# Mutating a minibinder against a molybdopterin synthase sulfur carrier subunit

The target is the molybdopterin synthase sulfur carrier subunit from unclassified Candidatus Bathyarchaeota.

Target sequence: MVTMKITVRVFGDISAIIGRRHEVELAEGATITTIVAKIGQKTGQRQGYLGEFHVGGKDLAILVNGKSIDMMDGTQTKLKDGDEVVVMQPTAGG

Starting binder sequence: SEEKAQWYRNSLRDFDEVLVKIRANVANGGVSLKHYRAIIRFYENFKKRARRFLKAYRKSKGLPQ

Backbone model:
């Protein structure tokens, strides 16, 4: 079974919870949905008052190699070995 | 804490690296102008918070501003 190594960089308050950088191994054919689900597991484990974040919600900005997935196939965008995925949770202005 | 201060420093550096790629993709249509402006607003707000934290941290340690 061939796996892909994907680098994930996380920005915003959520990165203090789940970490700023992740290297994730996924099976070939994996999509953004696969990565969001994997990262979201950590957020789900922090369901306290201060740790209530919704990773994988509609408000995340997600980019593959600097290109917005909104200009690609959205959450169905397929990944390639060595891709860099950026996840940003925009905060309401300051 | 020094851990949080380093987290801010590293985050700003990482963001600058990513912005290079994002700017390149605005020109080719890979990032819309609307989306790019939201990303810049997010970055500027984050930078303000980082600056405030790092200034207060240096002051609490008696370091030069």
């Amino acid at each position: 079974m061939v796996t892909m190594k994907i680098t994930v960089r996380v920005f915003g308050d959520i990165s203090a919870i789940i970490g700023r950088r992740h290297e994730v191994e996924l099976a070939e054919g994996a999509t953004i949905t696969t990565i969001v689900a994997k990262i979201g597991q950590k957020t789900g484990q922090r369901q306290g008052y201060l740790g209530e974040f919704h990773v994988g919600g509609k408000d995340l900005a997600i980019l593959v190699n600097g290109k917005s997935i909104d200009m690609m196939d959205g959450t169905q965008t397929k990944l390639k070995d060595g891709d860099e995925v950026v996840v940003m949770q925009p905060t309401a202005g300051g | 804490s020094e851990e949080k201060a380093q987290w801010y420093r590293n985050s700003l550096r990482d963001f600058d690296e990513v912005l290079v790629k994002i700017r390149a993709n605005v020109a080719n249509g890979g990032v819309s102008l609307k989306h790019y402006r939201a990303i810049i607003r997010f970055y500027e707000n984050f930078k303000k918070r980082a600056r405030r934290f790092l200034k207060a941290y240096r002051k609490s340690k008696g370091l030069p501003q």

Nothing here has been measured at the bench: all structures and effects on binding are computed predictions.

## S11T

Binder S11, in helix 1, grazes target F11 and R20. The S11T mutant's engagement with the target likely fades, and the starting design remains the parent, the best design so far. The mutant cannot be placed reliably on the target. Threonine's branch near the backbone may suit this helical site less well than serine does.

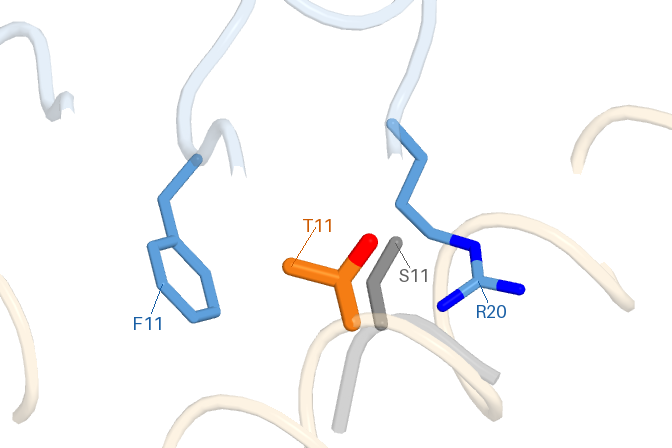
S11T beside target F11 and R20, with the old side chain gray, the new one orange and target residues blue. Here and below, any dashes link polar atoms that lie close in one sampled model; some don't hold up in repeat predictions, and the text doesn't count them.

## N10F+I22L+I39H

In helix 1, N10 rests against target R20 and I22 against target L63, while I39 in helix 2 meets target M88. After these mutations, the binder is predicted to show a large loss in affinity relative to the parent, which is kept. No dependable complex emerges. A polar histidine facing methionine is one plausible cause, but its effect is not isolated.

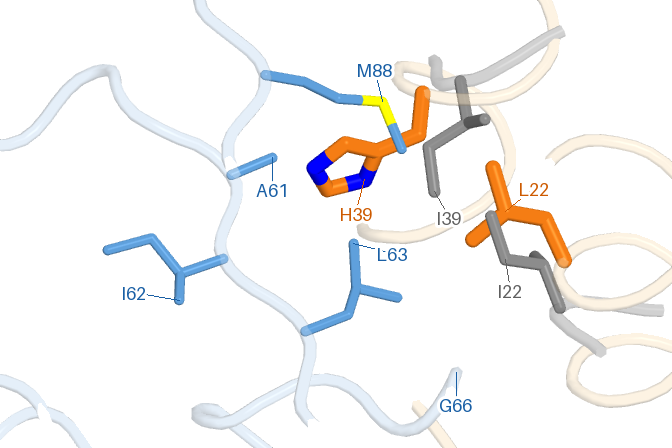
I39H and I22L laid onto the parent's pose, near target L63, G66 and M88.

## E3A+N10G+K21P

All three positions lie in helix 1: E3 has no lasting target contact, N10 touches target R20, and K21 forms a salt bridge with target E84. If these mutations go ahead, the parent is expected to be outperformed as a binder. This mutant becomes the parent.

The G10 backbone now hydrogen-bonds to target R20. P21 gives up the salt bridge and settles against target G66, as does binder I22. Glycine and proline usually destabilize helices, but here they may let the helix sit closer to the target. No single mutation can take the credit.

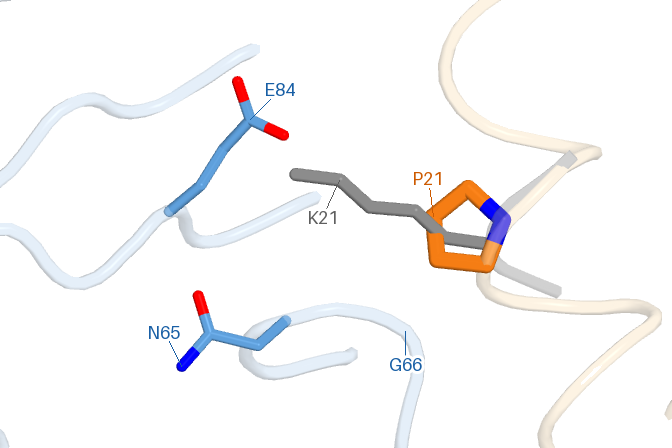
K21P with target N65, G66 and E84.

## F15I+E17K+G30D

In helix 1, F15 lies against target F11 and M88, and E17 pairs with target R9. Loop residue G30 shares a backbone hydrogen bond with target S68. This mutant's engagement likely fades sharply, so the parent stays.

Its binding geometry is uncertain. Lysine could repel target R9, isoleucine removes an aromatic surface, and aspartate restricts a flexible loop position; any of these may contribute.

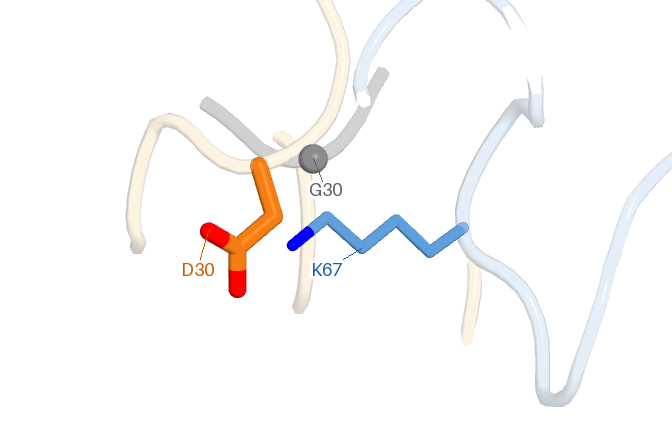
G30D beside target K67.

## G29D+V31P+I39E

In the binder's loop, G29 brushes target M71, and V31 lightly touches target L63 and G66 through S68. I39 in helix 2 contacts target M88. After these mutations, predicted affinity falls far below that of the parent, which is retained.

No trustworthy pose is available. Burying glutamate against methionine is probably costly, and the other mutations may distort the loop.

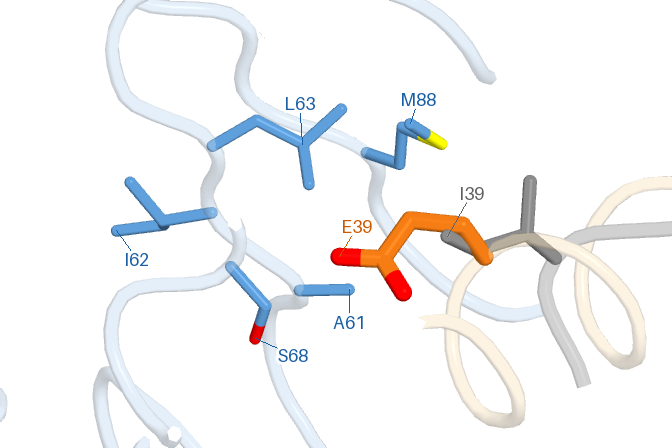
I39E among target A61, L63, S68 and M88.

## E17I+F42L+R49K

Binder E17 and R49 form salt bridges with target R9 and D13, respectively. F42 in helix 2 covers target F11, M88, Q89 and P90. If these mutations are made, the parent is predicted to be by far the better binder, and it stays.

I17 has no stable contact, K49 hardly reaches target D13, and L42 holds only target M88 and Q89. Binder N25 gains a hydrogen bond to the target N65 backbone, while binder W7 loses one to target S15. Weaker charge pairing and thinner packing together probably explain the loss.

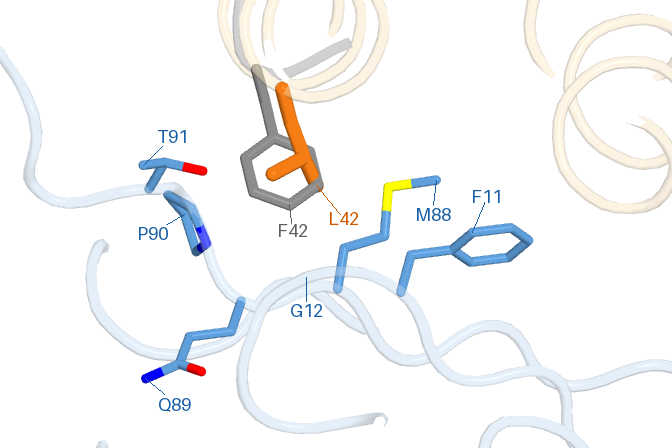
F42L with target F11, M88, Q89 and P90.

## D14Y

D14 in helix 1 forms salt bridges with target R9 and R20 and leans on target F11. The D14Y mutant's engagement likely weakens greatly, leaving the parent in place. Its contacts cannot be assigned with confidence, but a bulky, neutral ring is presumably a poor substitute for a small carboxylate between arginines.

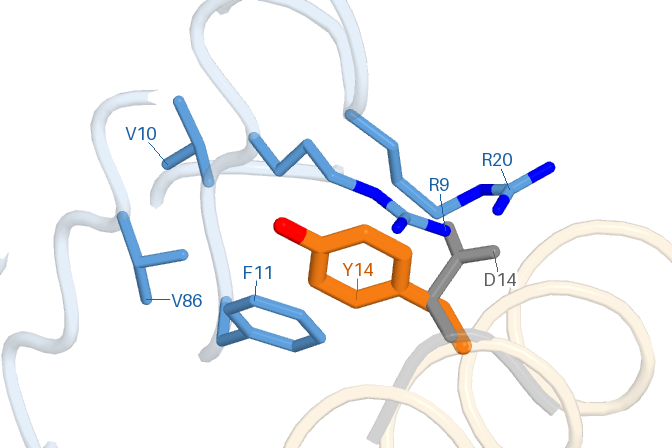
D14Y laid onto the parent's pose, near target R9, F11 and R20.

## F15Y+S32V+F46Q

Binder F15 contacts target F11 and M88, loop residue S32 skims target M71, and F46 in helix 2 has no persistent partner on the target. After these mutations, the binder shows a large computed loss in affinity, and the parent is unchanged.

The complex is poorly defined. Tyrosine may push a hydroxyl into a nonpolar patch, though the other mutations could matter as much.

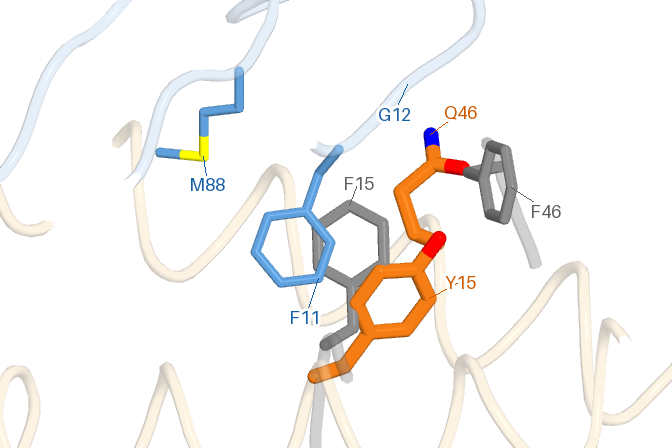
F15Y and F46Q with target F11, G12 and M88.

## H35L

H35 in helix 2 hydrogen-bonds to target S68. If H35L goes ahead, the mutant is predicted to outperform the parent as a binder, and it becomes the new parent.

L35 only grazes target A61, S68 and P90. The gains appear elsewhere: binder N25 hydrogen-bonds to the target N65 backbone, and binder F46 meets target G12. Leucine favors helices and may help the binder seat itself, which suggests that an individual hydrogen bond can be worth giving up.

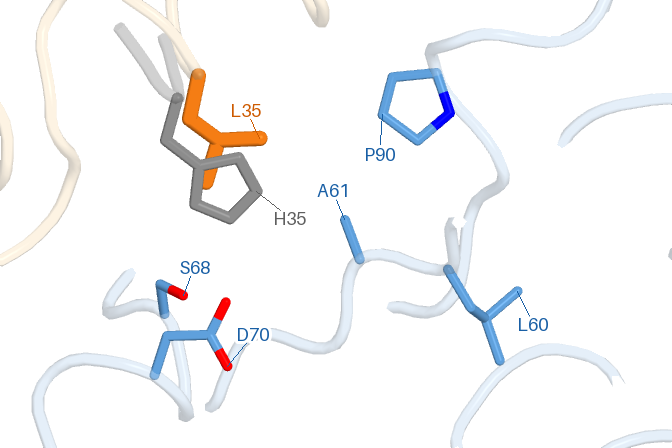
H35L near target A61, S68 and P90.

## I22L

I22 in helix 1 fits against target L63 and G66. The I22L mutant's engagement likely diminishes, so the parent stays.

L22 makes only glancing contact with those residues, and binder P21 loses target G66. Binder V31 and A38 pick up target K67 and K58, respectively, apparently without compensating. Leucine and isoleucine are isomers, so shape seems to matter here.

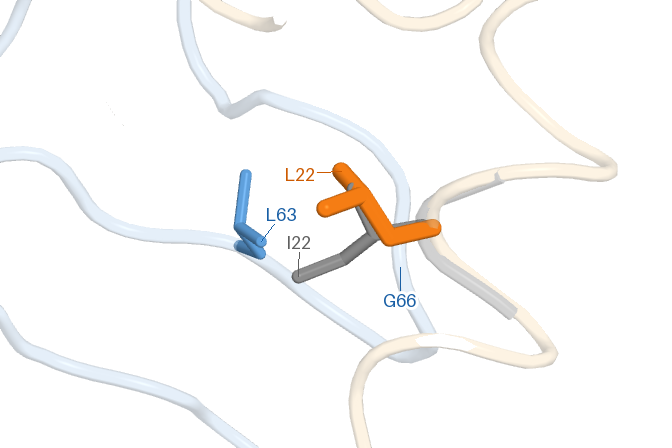
I22L facing target L63 and G66.

## F42I

Binder F42 now spreads across target F11, G12, M88, Q89, P90 and G94. After F42I, a large loss in affinity is expected, and the parent is kept.

I42 reaches only target Q89 and P90, and binder W7 and F46 both lose target G12. The flat ring probably spans this surface, and supports nearby contacts, in a way that isoleucine cannot.

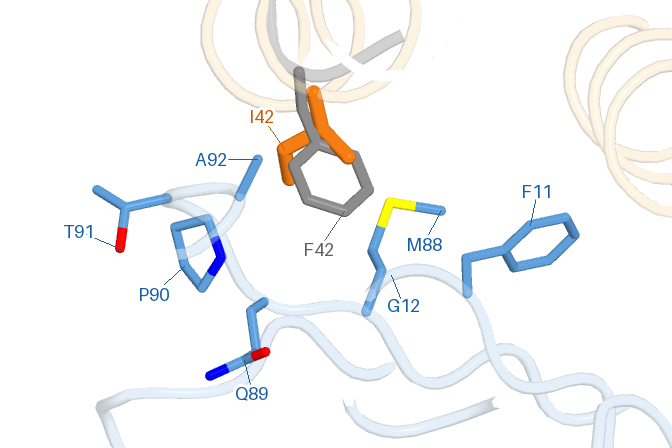
F42I with target F11, G12, M88, Q89 and P90.

## F15E+V31I+L35I

Binder F15 sits on target F11 and M88. V31 skirts target L63 and G66 through S68, while L35 brushes target A61, S68 and P90. With these mutations, the parent is expected to remain much the better binder, and it carries on.

The mutant has no reliable placement. Putting a charge at nonpolar position 15 is the likeliest cause, although the milder substitutions are not tested separately.

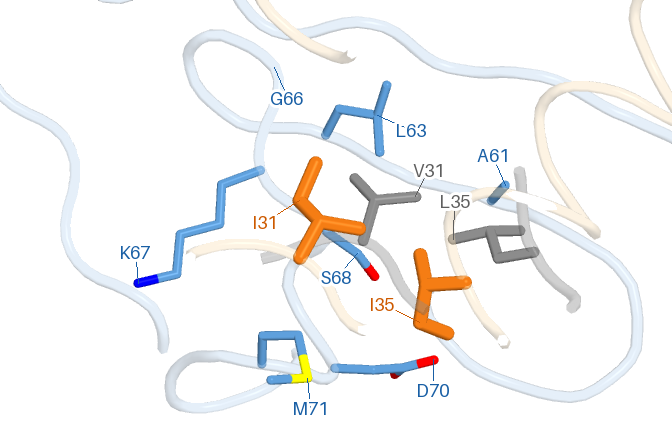
V31I and L35I near target A61, L63, K67 and S68.

## V31E

Loop residue V31 makes only faint contact with target L63, G66, K67 and S68. The V31E mutant's engagement likely drops steeply, and the parent stands.

E31 finds no steady partner. Binder S32 gains contact with target M71, and binder Y36 packs against and hydrogen-bonds to target S68. However, binder I22 and N25 stop packing against target G66, and N25 loses its bond to target N65. The charge seems to shift the binder, so even a lightly touching residue can matter.

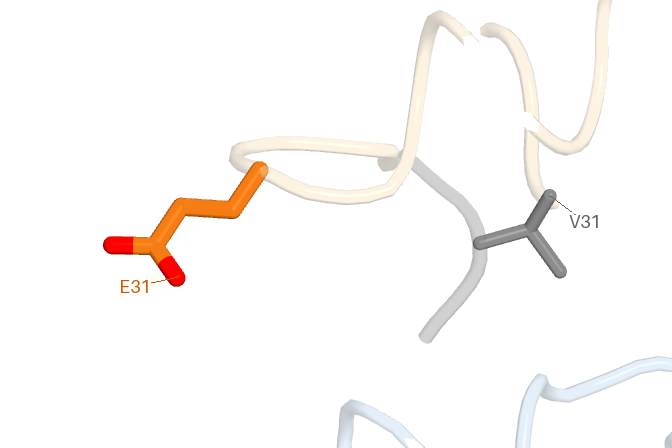
V31E with the parent laid onto the new pose and no target residue close enough to draw.

## P21R+I22V+S32T

Binder P21 contacts target G66, I22 contacts target L63 and G66, and S32 just reaches target M71. After these mutations, the binder shows a large predicted loss in affinity, so none is kept.

R21 restores a salt bridge to target E84 and T32 nestles against target M71, but V22 scarcely reaches its partners. Looser packing at 22, the loss of proline, or both may outweigh the gains.

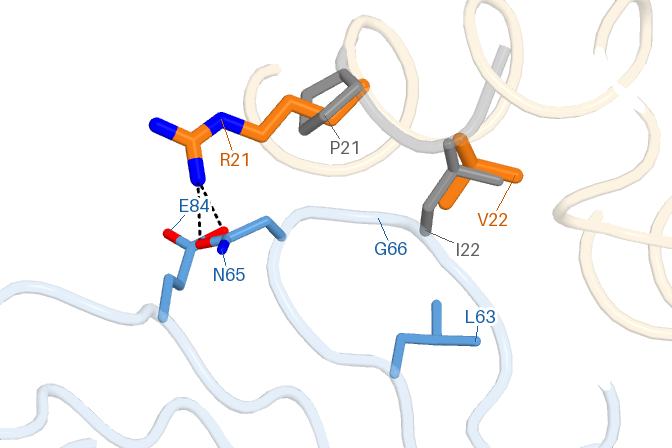
P21R and I22V with target L63, G66 and E84.

## F42V

The ring of binder F42 lies over target F11, G12, M88 through P90, and G94. If F42V goes ahead, the parent is predicted to be the better binder, and it is retained.

V42 keeps only target P90, and binder F46 loses target G12. Reduced coverage again seems responsible, though the contacts do not explain why valine costs less than isoleucine.

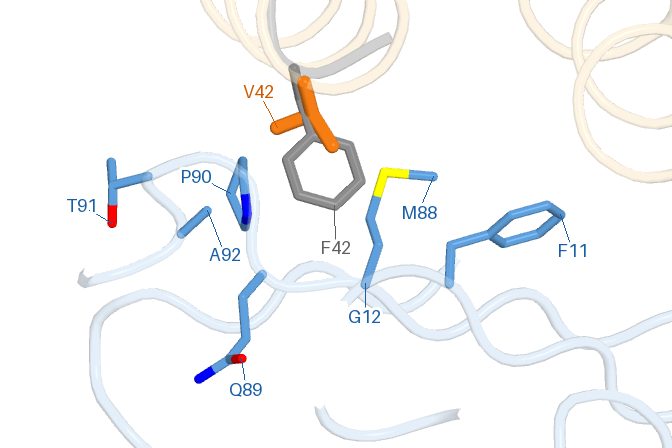
F42V with target F11, G12, M88 and P90.

## S11W+G30R+I39V

Binder S11 lightly touches target F11 and R20, G30 bonds backbone to backbone with target S68, and I39 rests on target L63 and M88. This mutant's engagement likely fades severely, and the parent stays.

W11 contacts target F11, S15 and R20, and R30 adds target K67 while keeping the backbone bond. Yet V39 loses target L63, binder W7 loses target G12 and S15, and binder G10 loses its bond to target R20. The new tryptophan may displace its neighbors, though its share of the loss is unknown.

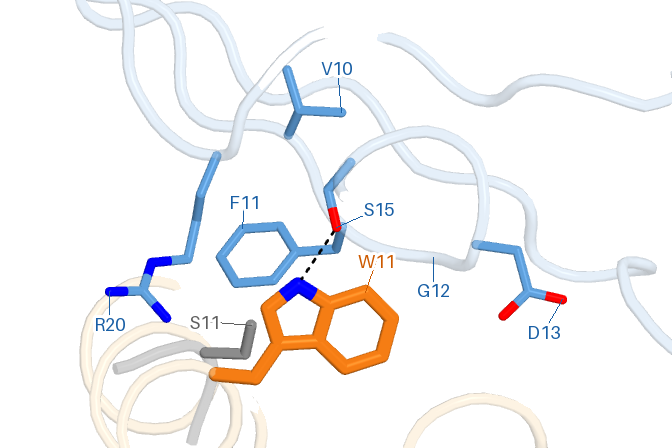
S11W among target F11, S15 and R20.

## W7L

W7 in helix 1 lies against target G12, A16 and R20 and hydrogen-bonds to target S15. After W7L, the binder is expected to lose affinity relative to the parent, which is kept.

L7 retains only target R20, and binder F46 loses target G12. Leucine lacks both the breadth of the indole ring and its hydrogen-bond donor, which probably explains the decline.

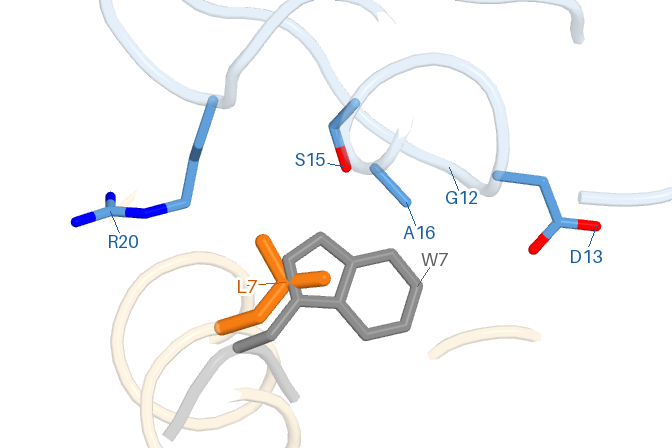
W7L with target G12, S15, A16 and R20.

## The final design: E3A+N10G+K21P+H35L

The best design overall carries E3A+N10G+K21P+H35L. It has a confidently modelled interface and is predicted to bind far better than the starting design.

Final binder sequence: SEAKAQWYRGSLRDFDEVLVPIRANVANGGVSLKLYRAIIRFYENFKKRARRFLKAYRKSKGLPQ

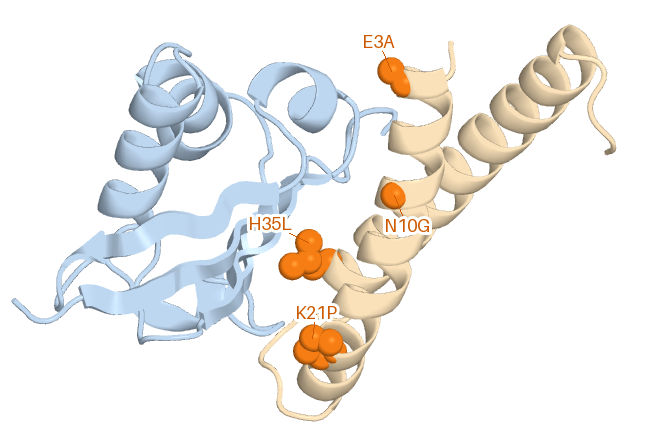
The final complex, with the target pale blue, the binder pale orange and side chains that differ from the start as orange spheres.

## What this target wants from a binder

The predictions favor broad nonpolar coverage around target F11, G12 and M88, supplied by binder W7, F15, F42 and F46. Single mutations support large aromatic rings at 7 and 42, whereas the evidence for F15 comes from combined mutants. Binder V18, I22 and I39 extend the packing over target V86 and L63, with isoleucine preferred to leucine at 22.

Around this core, the favored design matches charges: binder D14 with target R20, E17 with target R9, and R49 with target D13. Only D14 is tested alone. The target's loop from N65 to S68 offers backbone hydrogen bonds to binder N25 and G30. Leucine is favored over histidine at binder position 35, and A3, G10 and P21 are favored as a set.

The predictions argue against shrinking the rings at binder positions 7 and 42, replacing the acid at 14 with a bulky neutral group, or putting an acid at 31. More tentatively, they disfavor enlarging S11 or placing polar groups at 15 and 39. Added contacts alone are a poor guide, since several mutants gain some while losing established ones and are predicted to bind less well.